# Side-chain edits in a minibinder against an XRE family transcriptional regulator

The binder covered a surface of an XRE family transcriptional regulator made up of short helical stretches and the loops beside them. Lysines and arginines lay there among small polar residues and glycines. The starting design, a 65-residue minibinder, met this surface with its second and third helices.

Target sequence: MKIIKHYTPPSTSDLEALKGKLSKTGNEMAAIAGLSDGRQWRKYTGGASPRELSAQMLFFIAARLSLPEDQLDAIYQQMRELGAEIEFEPGND

Starting binder sequence: PSEEIREILEKAAEVLKSPDAKEVKKYYMFLDTYYAKNSAGFSESVIALFDSYFARFDKRAAELQ

Predicted complex (target, then binder):
Amino acid sequence: MKIIKHYTPPSTSDLEALKGKLSKTGNEMAAIAGLSDGRQWRKYTGGASPRELSAQMLFFIAARLSLPEDQLDAIYQQMRELGAEIEFEPGND
Amino acid sequence: PSEEIREILEKAAEVLKSPDAKEVKKYYMFLDTYYAKNSAGFSESVIALFDSYFARFDKRAAELQ
């Protein structure tokens, strides 16, 4: 298993570029990131002291953007086996 | 708020009345980008004002689905 030794978070510009590439609103980006709403997402992209995106949160985003649905489902199942309760919103494309 | 911000939010109020989901989403994405580029210098009152408009856009986007 690879261990992350060093991590530099994406800049606010990197996060805005990702949002633009996906054609998403801040609220939709929040949903991908596991945040409650766009207000929370904007804490990472704006304000006088933007929050730094943790490696854990970036991993969650990257997995959801890059993995096929069956592999994501396997991850969600593992989370439930570890004791999480997960409910998904009705699917949209 | 500055004259620029006032004009941007006045147009936002106009766009919120639009029945065109593409127009609403396009302007919403503009607001997100403007906020990201400019909000480092915003006062708390201006941030709260933008947050209120973002909430209105979220509601409008849901109505037009």
């Amino acid at each position: 298993m690879k261990i992350i030794k060093h991590y530099t978070p994406p800049s606010t510009s990197d996060l805005e570029a990702l949002k633009g590439k996906l054609s998403k609103t801040g609220n939709e980006m929040a949903a991908i990131a596991g945040l409650s709403d766009g207000r929370q997402w904007r804490k990472y992209t704006g304000g006088a002291s933007p929050r730094e995106l943790s490696a854990q949160m970036l991993f969650f985003i990257a997995a959801r953007l890059s993995l096929p649905e069956d592999q994501l489902d396997a991850i969600y199942q593992q989370m439930r086996e570890l004791g999480a309760e997960i409910e998904f919103e009705p699917g949209n494309d | 708020p500055s004259e620029e911000i006032r004009e941007i939010l006045e147009k936002a109020a106009e766009v919120l009345k639009s029945p065109d989901a593409k127009e609403v989403k396009k302007y919403y994405m503009f607001l997100d980008t403007y906020y990201a580029k400019n909000s480092a210098g915003f006062s708390e009152s201006v941030i709260a004002l933008f947050d209120s408009y973002f909430a209105r856009f979220d509601k409008r986007a849901a109505e037009l689905q």

All structures were computed, and each change in binding reflected a model's assessment of the predicted interface rather than a measurement. Each mutant was made from, and compared with, the best design so far, called the reference.

## A to L at position 40

After A to L at position 40, the binder was predicted to bind more loosely. In helix 2, the alanine had only grazed target loop residues G47 and A48, whereas the leucine rested against A48. The added contact did not explain the decline, and alanine was retained.

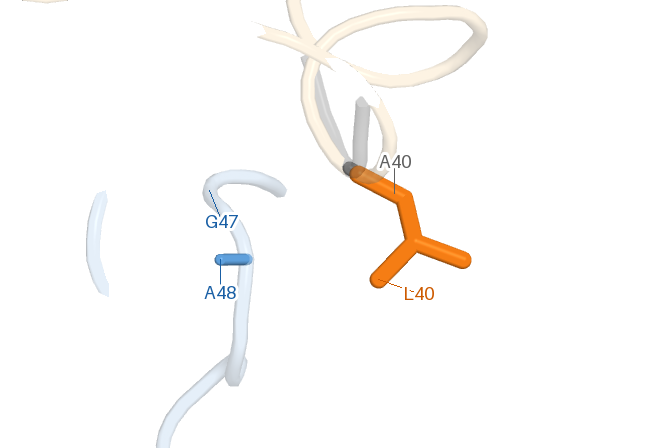
A to L at position 40 near target G47 and A48, with the old side chain gray, the new one orange and target residues blue. Only one of the repeated predictions is pictured each time, with dashes for its possible hydrogen bonds; the text goes by what most predictions agree on, which may be fewer bonds.

## D to V at position 51

In simulations of the complex, the mutant with D to V at position 51 was predicted to bind far less favorably than the reference. The helix 3 aspartate had formed a salt bridge with target R39. The mutant could not be placed reliably on the target, plausibly because valine offered the arginine no countercharge. It was discarded.

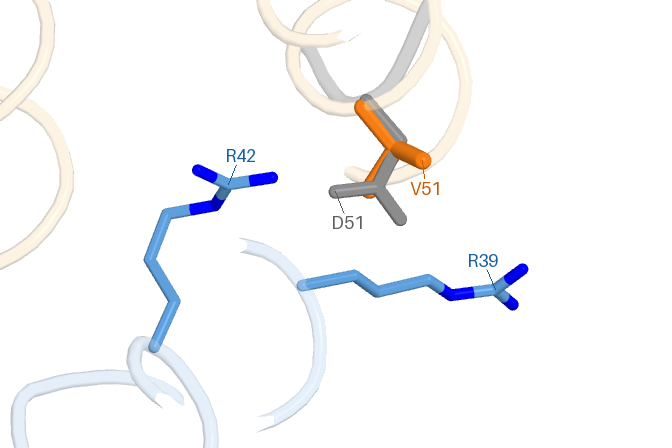
D to V at position 51, laid onto the earlier design's pose, with target R39 and R42.

## Y to W at position 28 and D to E at position 32

Y to W at position 28 together with D to E at position 32 seemed to hurt predicted binding. Both sat in helix 2, where tryptophan lay against target T25 as tyrosine had. The glutamate kept the aspartate's hydrogen bond to the target's G26 backbone and reached T25, but its salt bridge was with K19 instead of R42. Binder D58 gained a hydrogen bond to target N27. Neither edit could be blamed individually, and the pair was dropped.

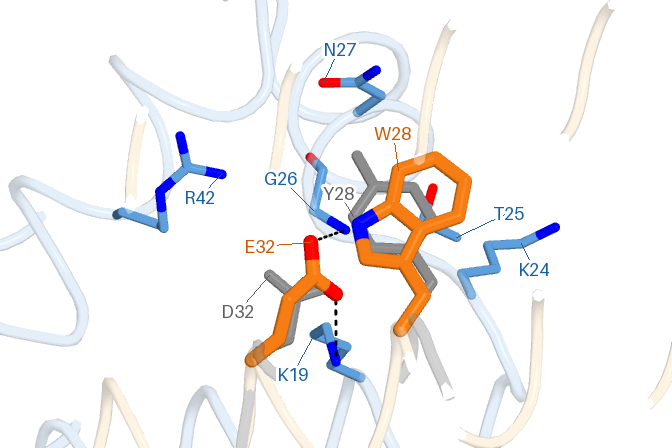
Y to W at position 28 and D to E at position 32, with target K19, T25, G26 and R42.

## Y to S at position 28 and M to S at position 29

With Y to S at position 28 and M to S at position 29 in place, modelled engagement of the target was far worse, and no dependable binding arrangement emerged. The tyrosine and methionine had together covered target S23, K24 and T25. Two small polar side chains probably left too much of this loop exposed. The reference was unchanged.

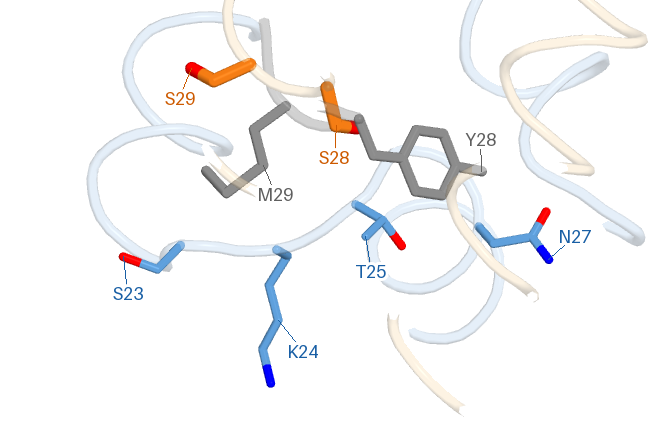
Y to S at position 28 and M to S at position 29, with target S23, K24 and T25.

## D to N at position 32

Given D to N at position 32, the model expected greatly diminished binding and left the binder's placement uncertain. The aspartate had touched target K19 and formed a salt bridge with R42. Asparagine is similar in size but neutral, which suggested that negative charge mattered between these basic residues. The edit was rejected.

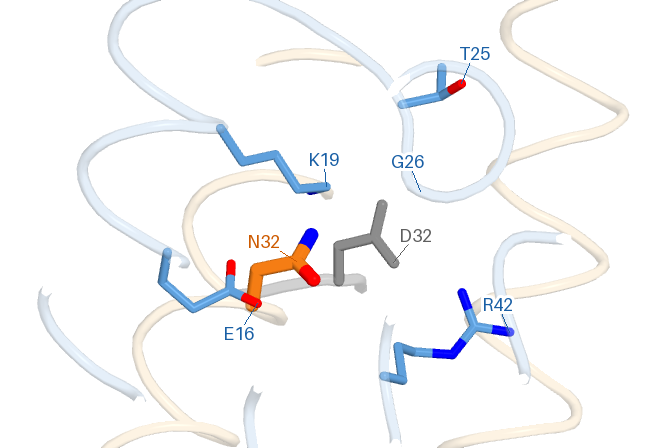
D to N at position 32, with target K19, G26 and R42.

## Y to H at position 28

After Y to H at position 28, the binder was predicted to bind about as before. The smaller ring still rested on target T25, which apparently sufficed, although the salt bridge between binder D32 and target R42 disappeared. Tyrosine stayed in the reference.

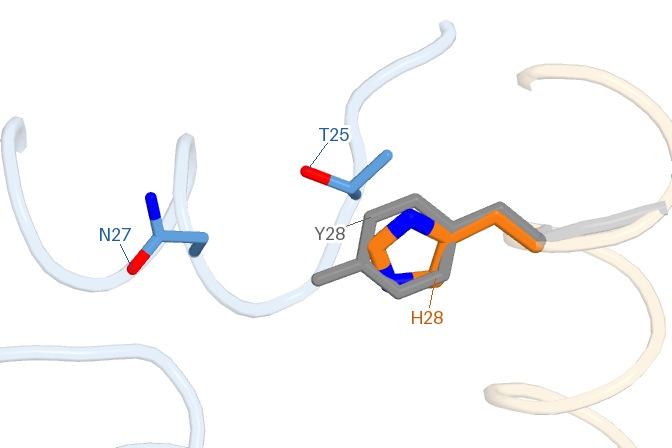
Y to H at position 28, with target T25 and N27.

## K to R at position 25 and D to E at position 32

In simulations, the mutant with K to R at position 25 and D to E at position 32 was predicted to bind more favorably, and it became the reference. In helix 2, the arginine preserved the lysine's hydrogen bond to the target's S23 backbone and its salt bridge with E28, but no longer leaned on T25. The glutamate now touched T25, kept the G26 hydrogen bond and formed salt bridges with both K19 and R42, where aspartate had bridged only to R42. Binder A36 lost contact with target T45. The double bridge was a plausible source of the gain, although this mutant could not separate the edits.

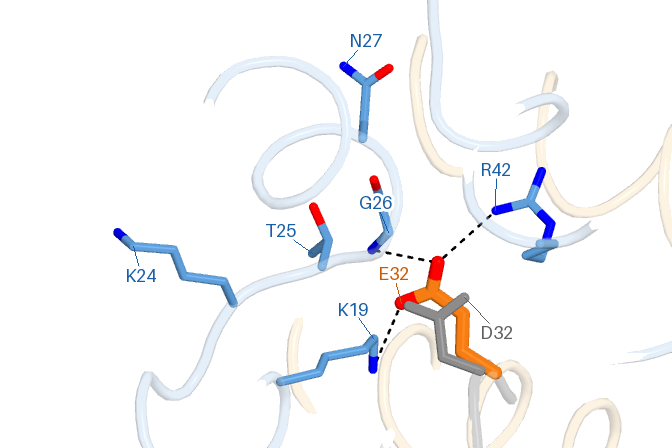
D to E at position 32, with target K19, T25, G26 and R42.

## F to Y at position 54 and Q to E at position 65

The combination of F to Y at position 54 and Q to E at position 65 appeared to weaken predicted binding. The helix 3 ring lay against target R42 with or without the hydroxyl, and the binder's last residue made no lasting target contact in either form. The contacts offered no explanation, and neither edit was kept.

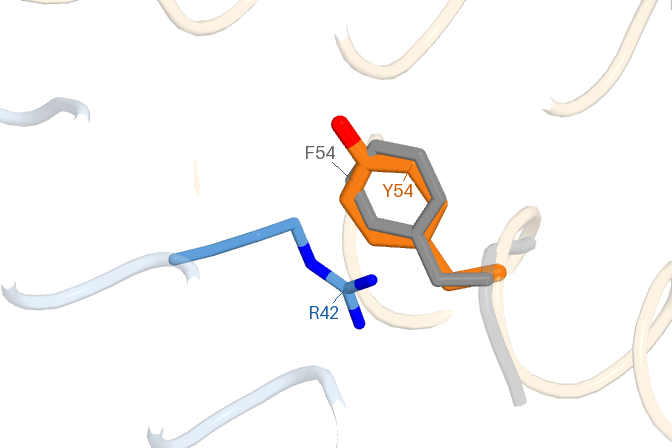
F to Y at position 54, with target R42.

## A to S at position 40 and D to P at position 58

With A to S at position 40 and D to P at position 58, the target was engaged far worse in the model. Before and after, position 40 only brushed target G47 and A48, and position 58 only brushed N27. Proline lacks a backbone amide hydrogen and may have disturbed helix 3, but its effect was not isolated. Both edits were set aside.

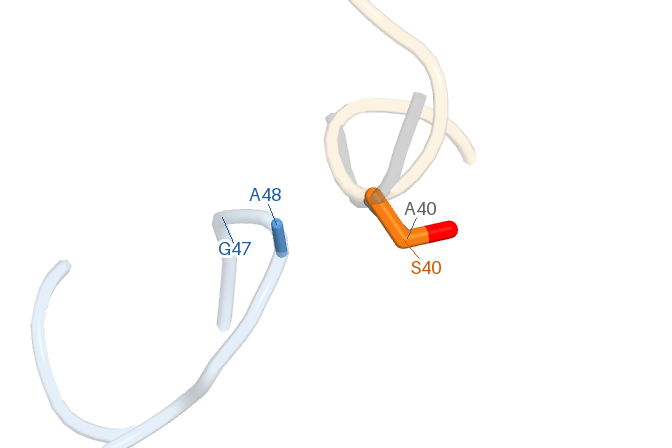
A to S at position 40, with target G47 and A48.

## E to D at position 32 and F to W at position 54

For E to D at position 32 with F to W at position 54, the model anticipated much poorer binding. The aspartate kept the salt bridge with target R42 but lost the one with K19, along with the T25 contact. Tryptophan lay against R42 as phenylalanine had, and binder M29 lost contact with target K24. Either edit could have contributed, and the reference stood.

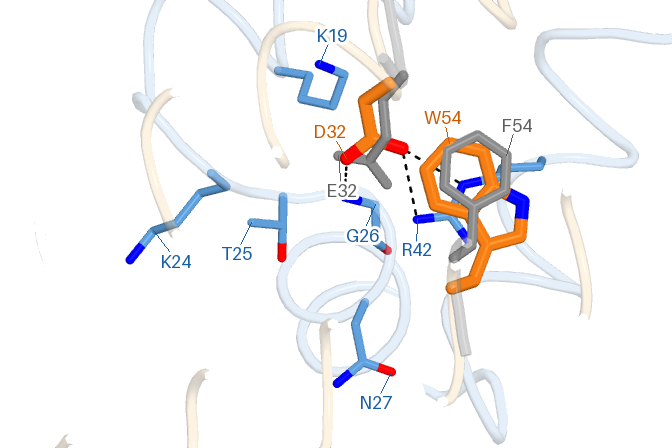
E to D at position 32 and F to W at position 54, with target K19, K24, T25 and R42.

## M to A at position 29

After M to A at position 29, predicted binding was looser. Methionine had covered target S23 and K24, whereas alanine only skimmed K19, and binder Y35 lost contact with target G46. A methyl group was probably too short to cover the loop, so the edit was not adopted.

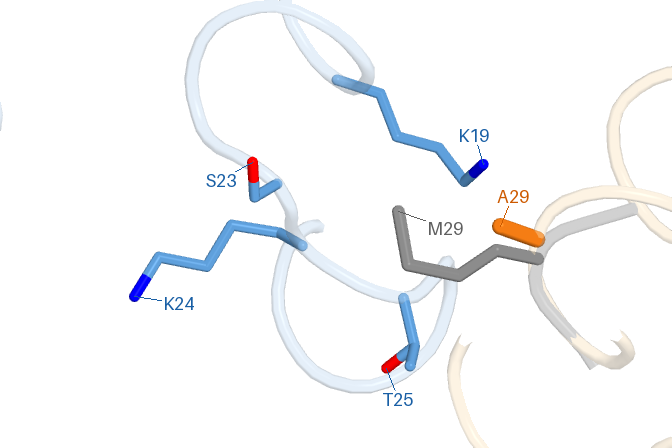
M to A at position 29, with target K19, S23 and K24.

## M to L at position 29

The simulated complex with M to L at position 29 showed more favorable predicted binding, and this mutant became the reference. Leucine lay against target K24 and T25 instead of S23 and K24. Binder Y35 again lost target G46, so that contact did not distinguish leucine from alanine. The branched, less flexible side chain may have fitted the loop better than methionine while supplying the nonpolar bulk that alanine lacked.

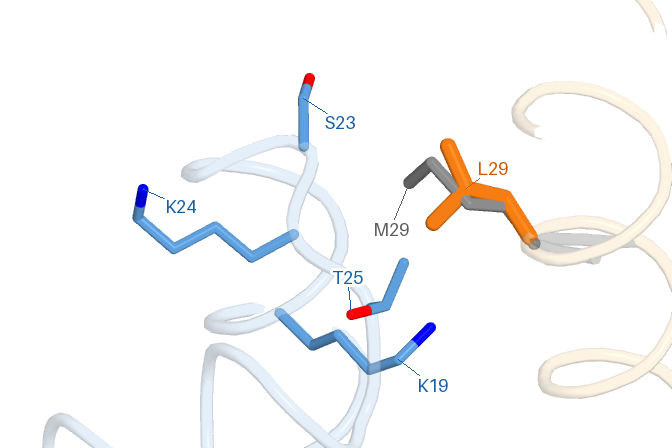
M to L at position 29, with target S23, K24 and T25.

## D to E at position 51

D to E at position 51 seemed to help predicted binding and was carried forward. In the preceding reference, the aspartate touched target R39 but no longer formed a salt bridge with it. Glutamate kept that contact and added a salt bridge with target R42, presumably because the extra methylene brought its charge within reach.

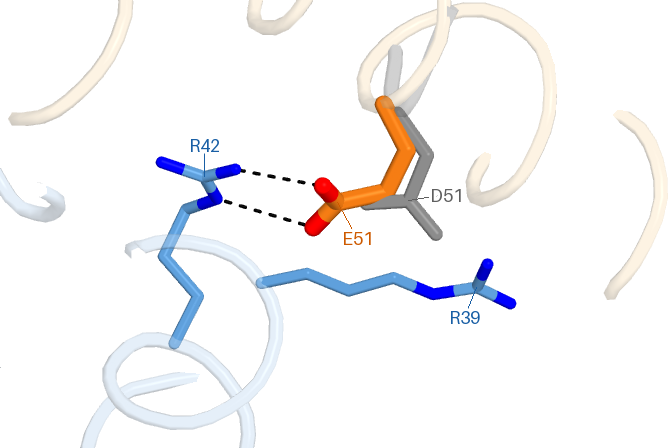
D to E at position 51, with target R39 and R42.

## E to D at position 32

With E to D at position 32 as the sole edit, modelled engagement was far worse than for the reference. Aspartate retained contacts with target T25, G26 and R42 but lost K19 entirely. This isolated the value of glutamate in this design and suggested that the charge needed enough reach to serve both basic residues. Glutamate was retained.

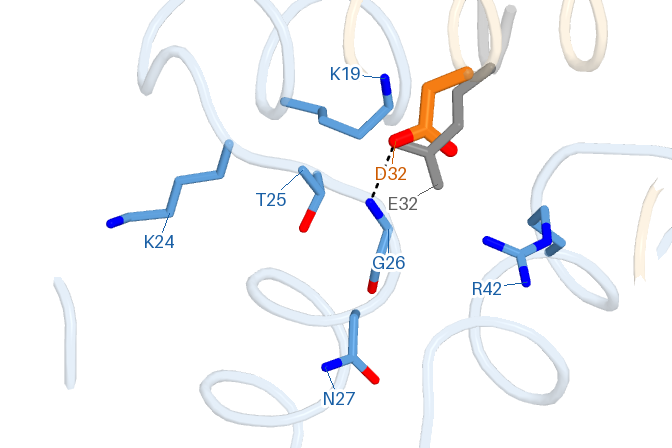
E to D at position 32, with target K19, T25, G26 and R42.

## S to L at position 39

Given S to L at position 39, the model expected essentially unaltered binding. This helix 2 position exchanged a hydrogen bond to the target's G47 backbone for packing against G46 and G47. Binder L29 also gained contact with target S23, and binder A40 with G47. The new packing may have offset the lost bond, and serine remained.

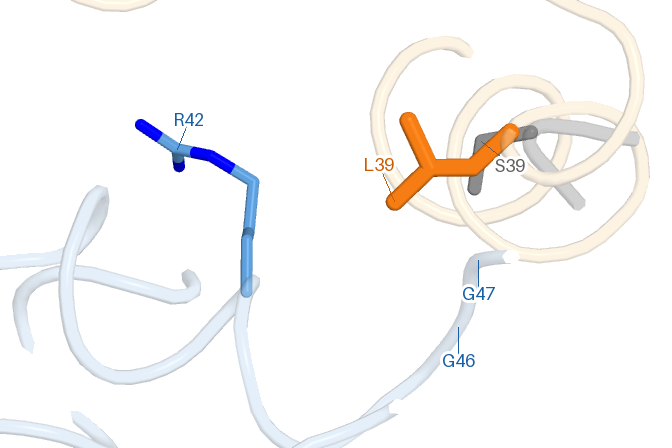
S to L at position 39, with target G46 and G47.

## E to Q at position 51

After E to Q at position 51, the binder was predicted to bind far more loosely. Glutamine replaced the salt bridge to target R42 with a hydrogen bond and no longer lay against R39. Because the two side chains are similar in length, the result pointed to a need for negative charge, consistent with the valine mutant. The edit was discarded.

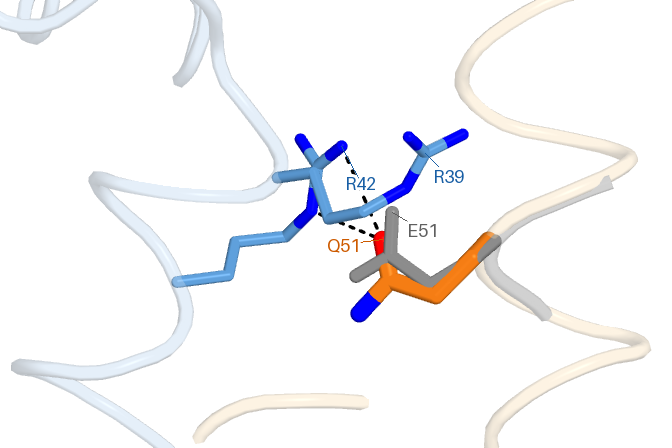
E to Q at position 51, with target R39 and R42.

## The final design and the target's preferences

The best design carried K to R at position 25, M to L at position 29, D to E at position 32 and D to E at position 51. It was predicted to bind far better than the starting design, with a confidently modelled interface.

Final binder sequence: PSEEIREILEKAAEVLKSPDAKEVRKYYLFLETYYAKNSAGFSESVIALFESYFARFDKRAAELQ

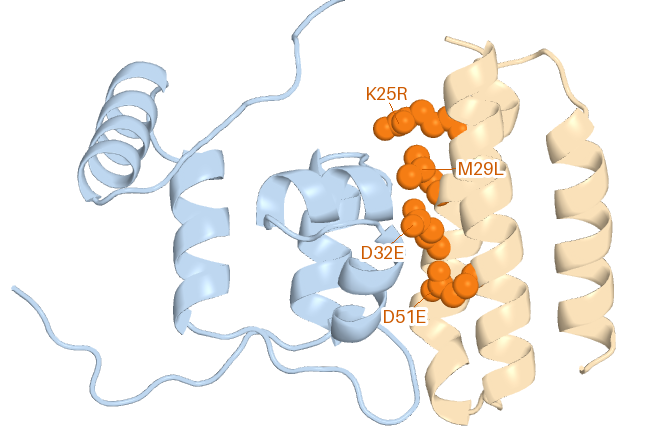
The final complex, with the target pale blue, the binder pale orange and the side chains that differ from the start as orange spheres.

The predictions favored two glutamates facing the target's basic residues. Binder E32 bridged target K19 and R42 and hydrogen-bonded to the G26 backbone, while binder E51 lay against R39 and also paired with R42. Binder Y35 and F54 rested their aromatic rings against that same arginine.

Along the target's S23 to T25 loop, the predictions favored leucine at binder position 29 and accepted tyrosine or histidine at 28. A basic residue at binder position 25 paired with target E28, although arginine was never compared with lysine in isolation. Binder position 39 tolerated serine or leucine.

The edits to avoid, according to the predictions, were removing the charge at binder position 32 or 51, shortening E32, shrinking position 29 and placing leucine at 40. Substitutes for F54, tryptophan or serine at 28, serine at 40 and proline at 58 appeared only in unfavorable pairs, so their individual effects remained unresolved.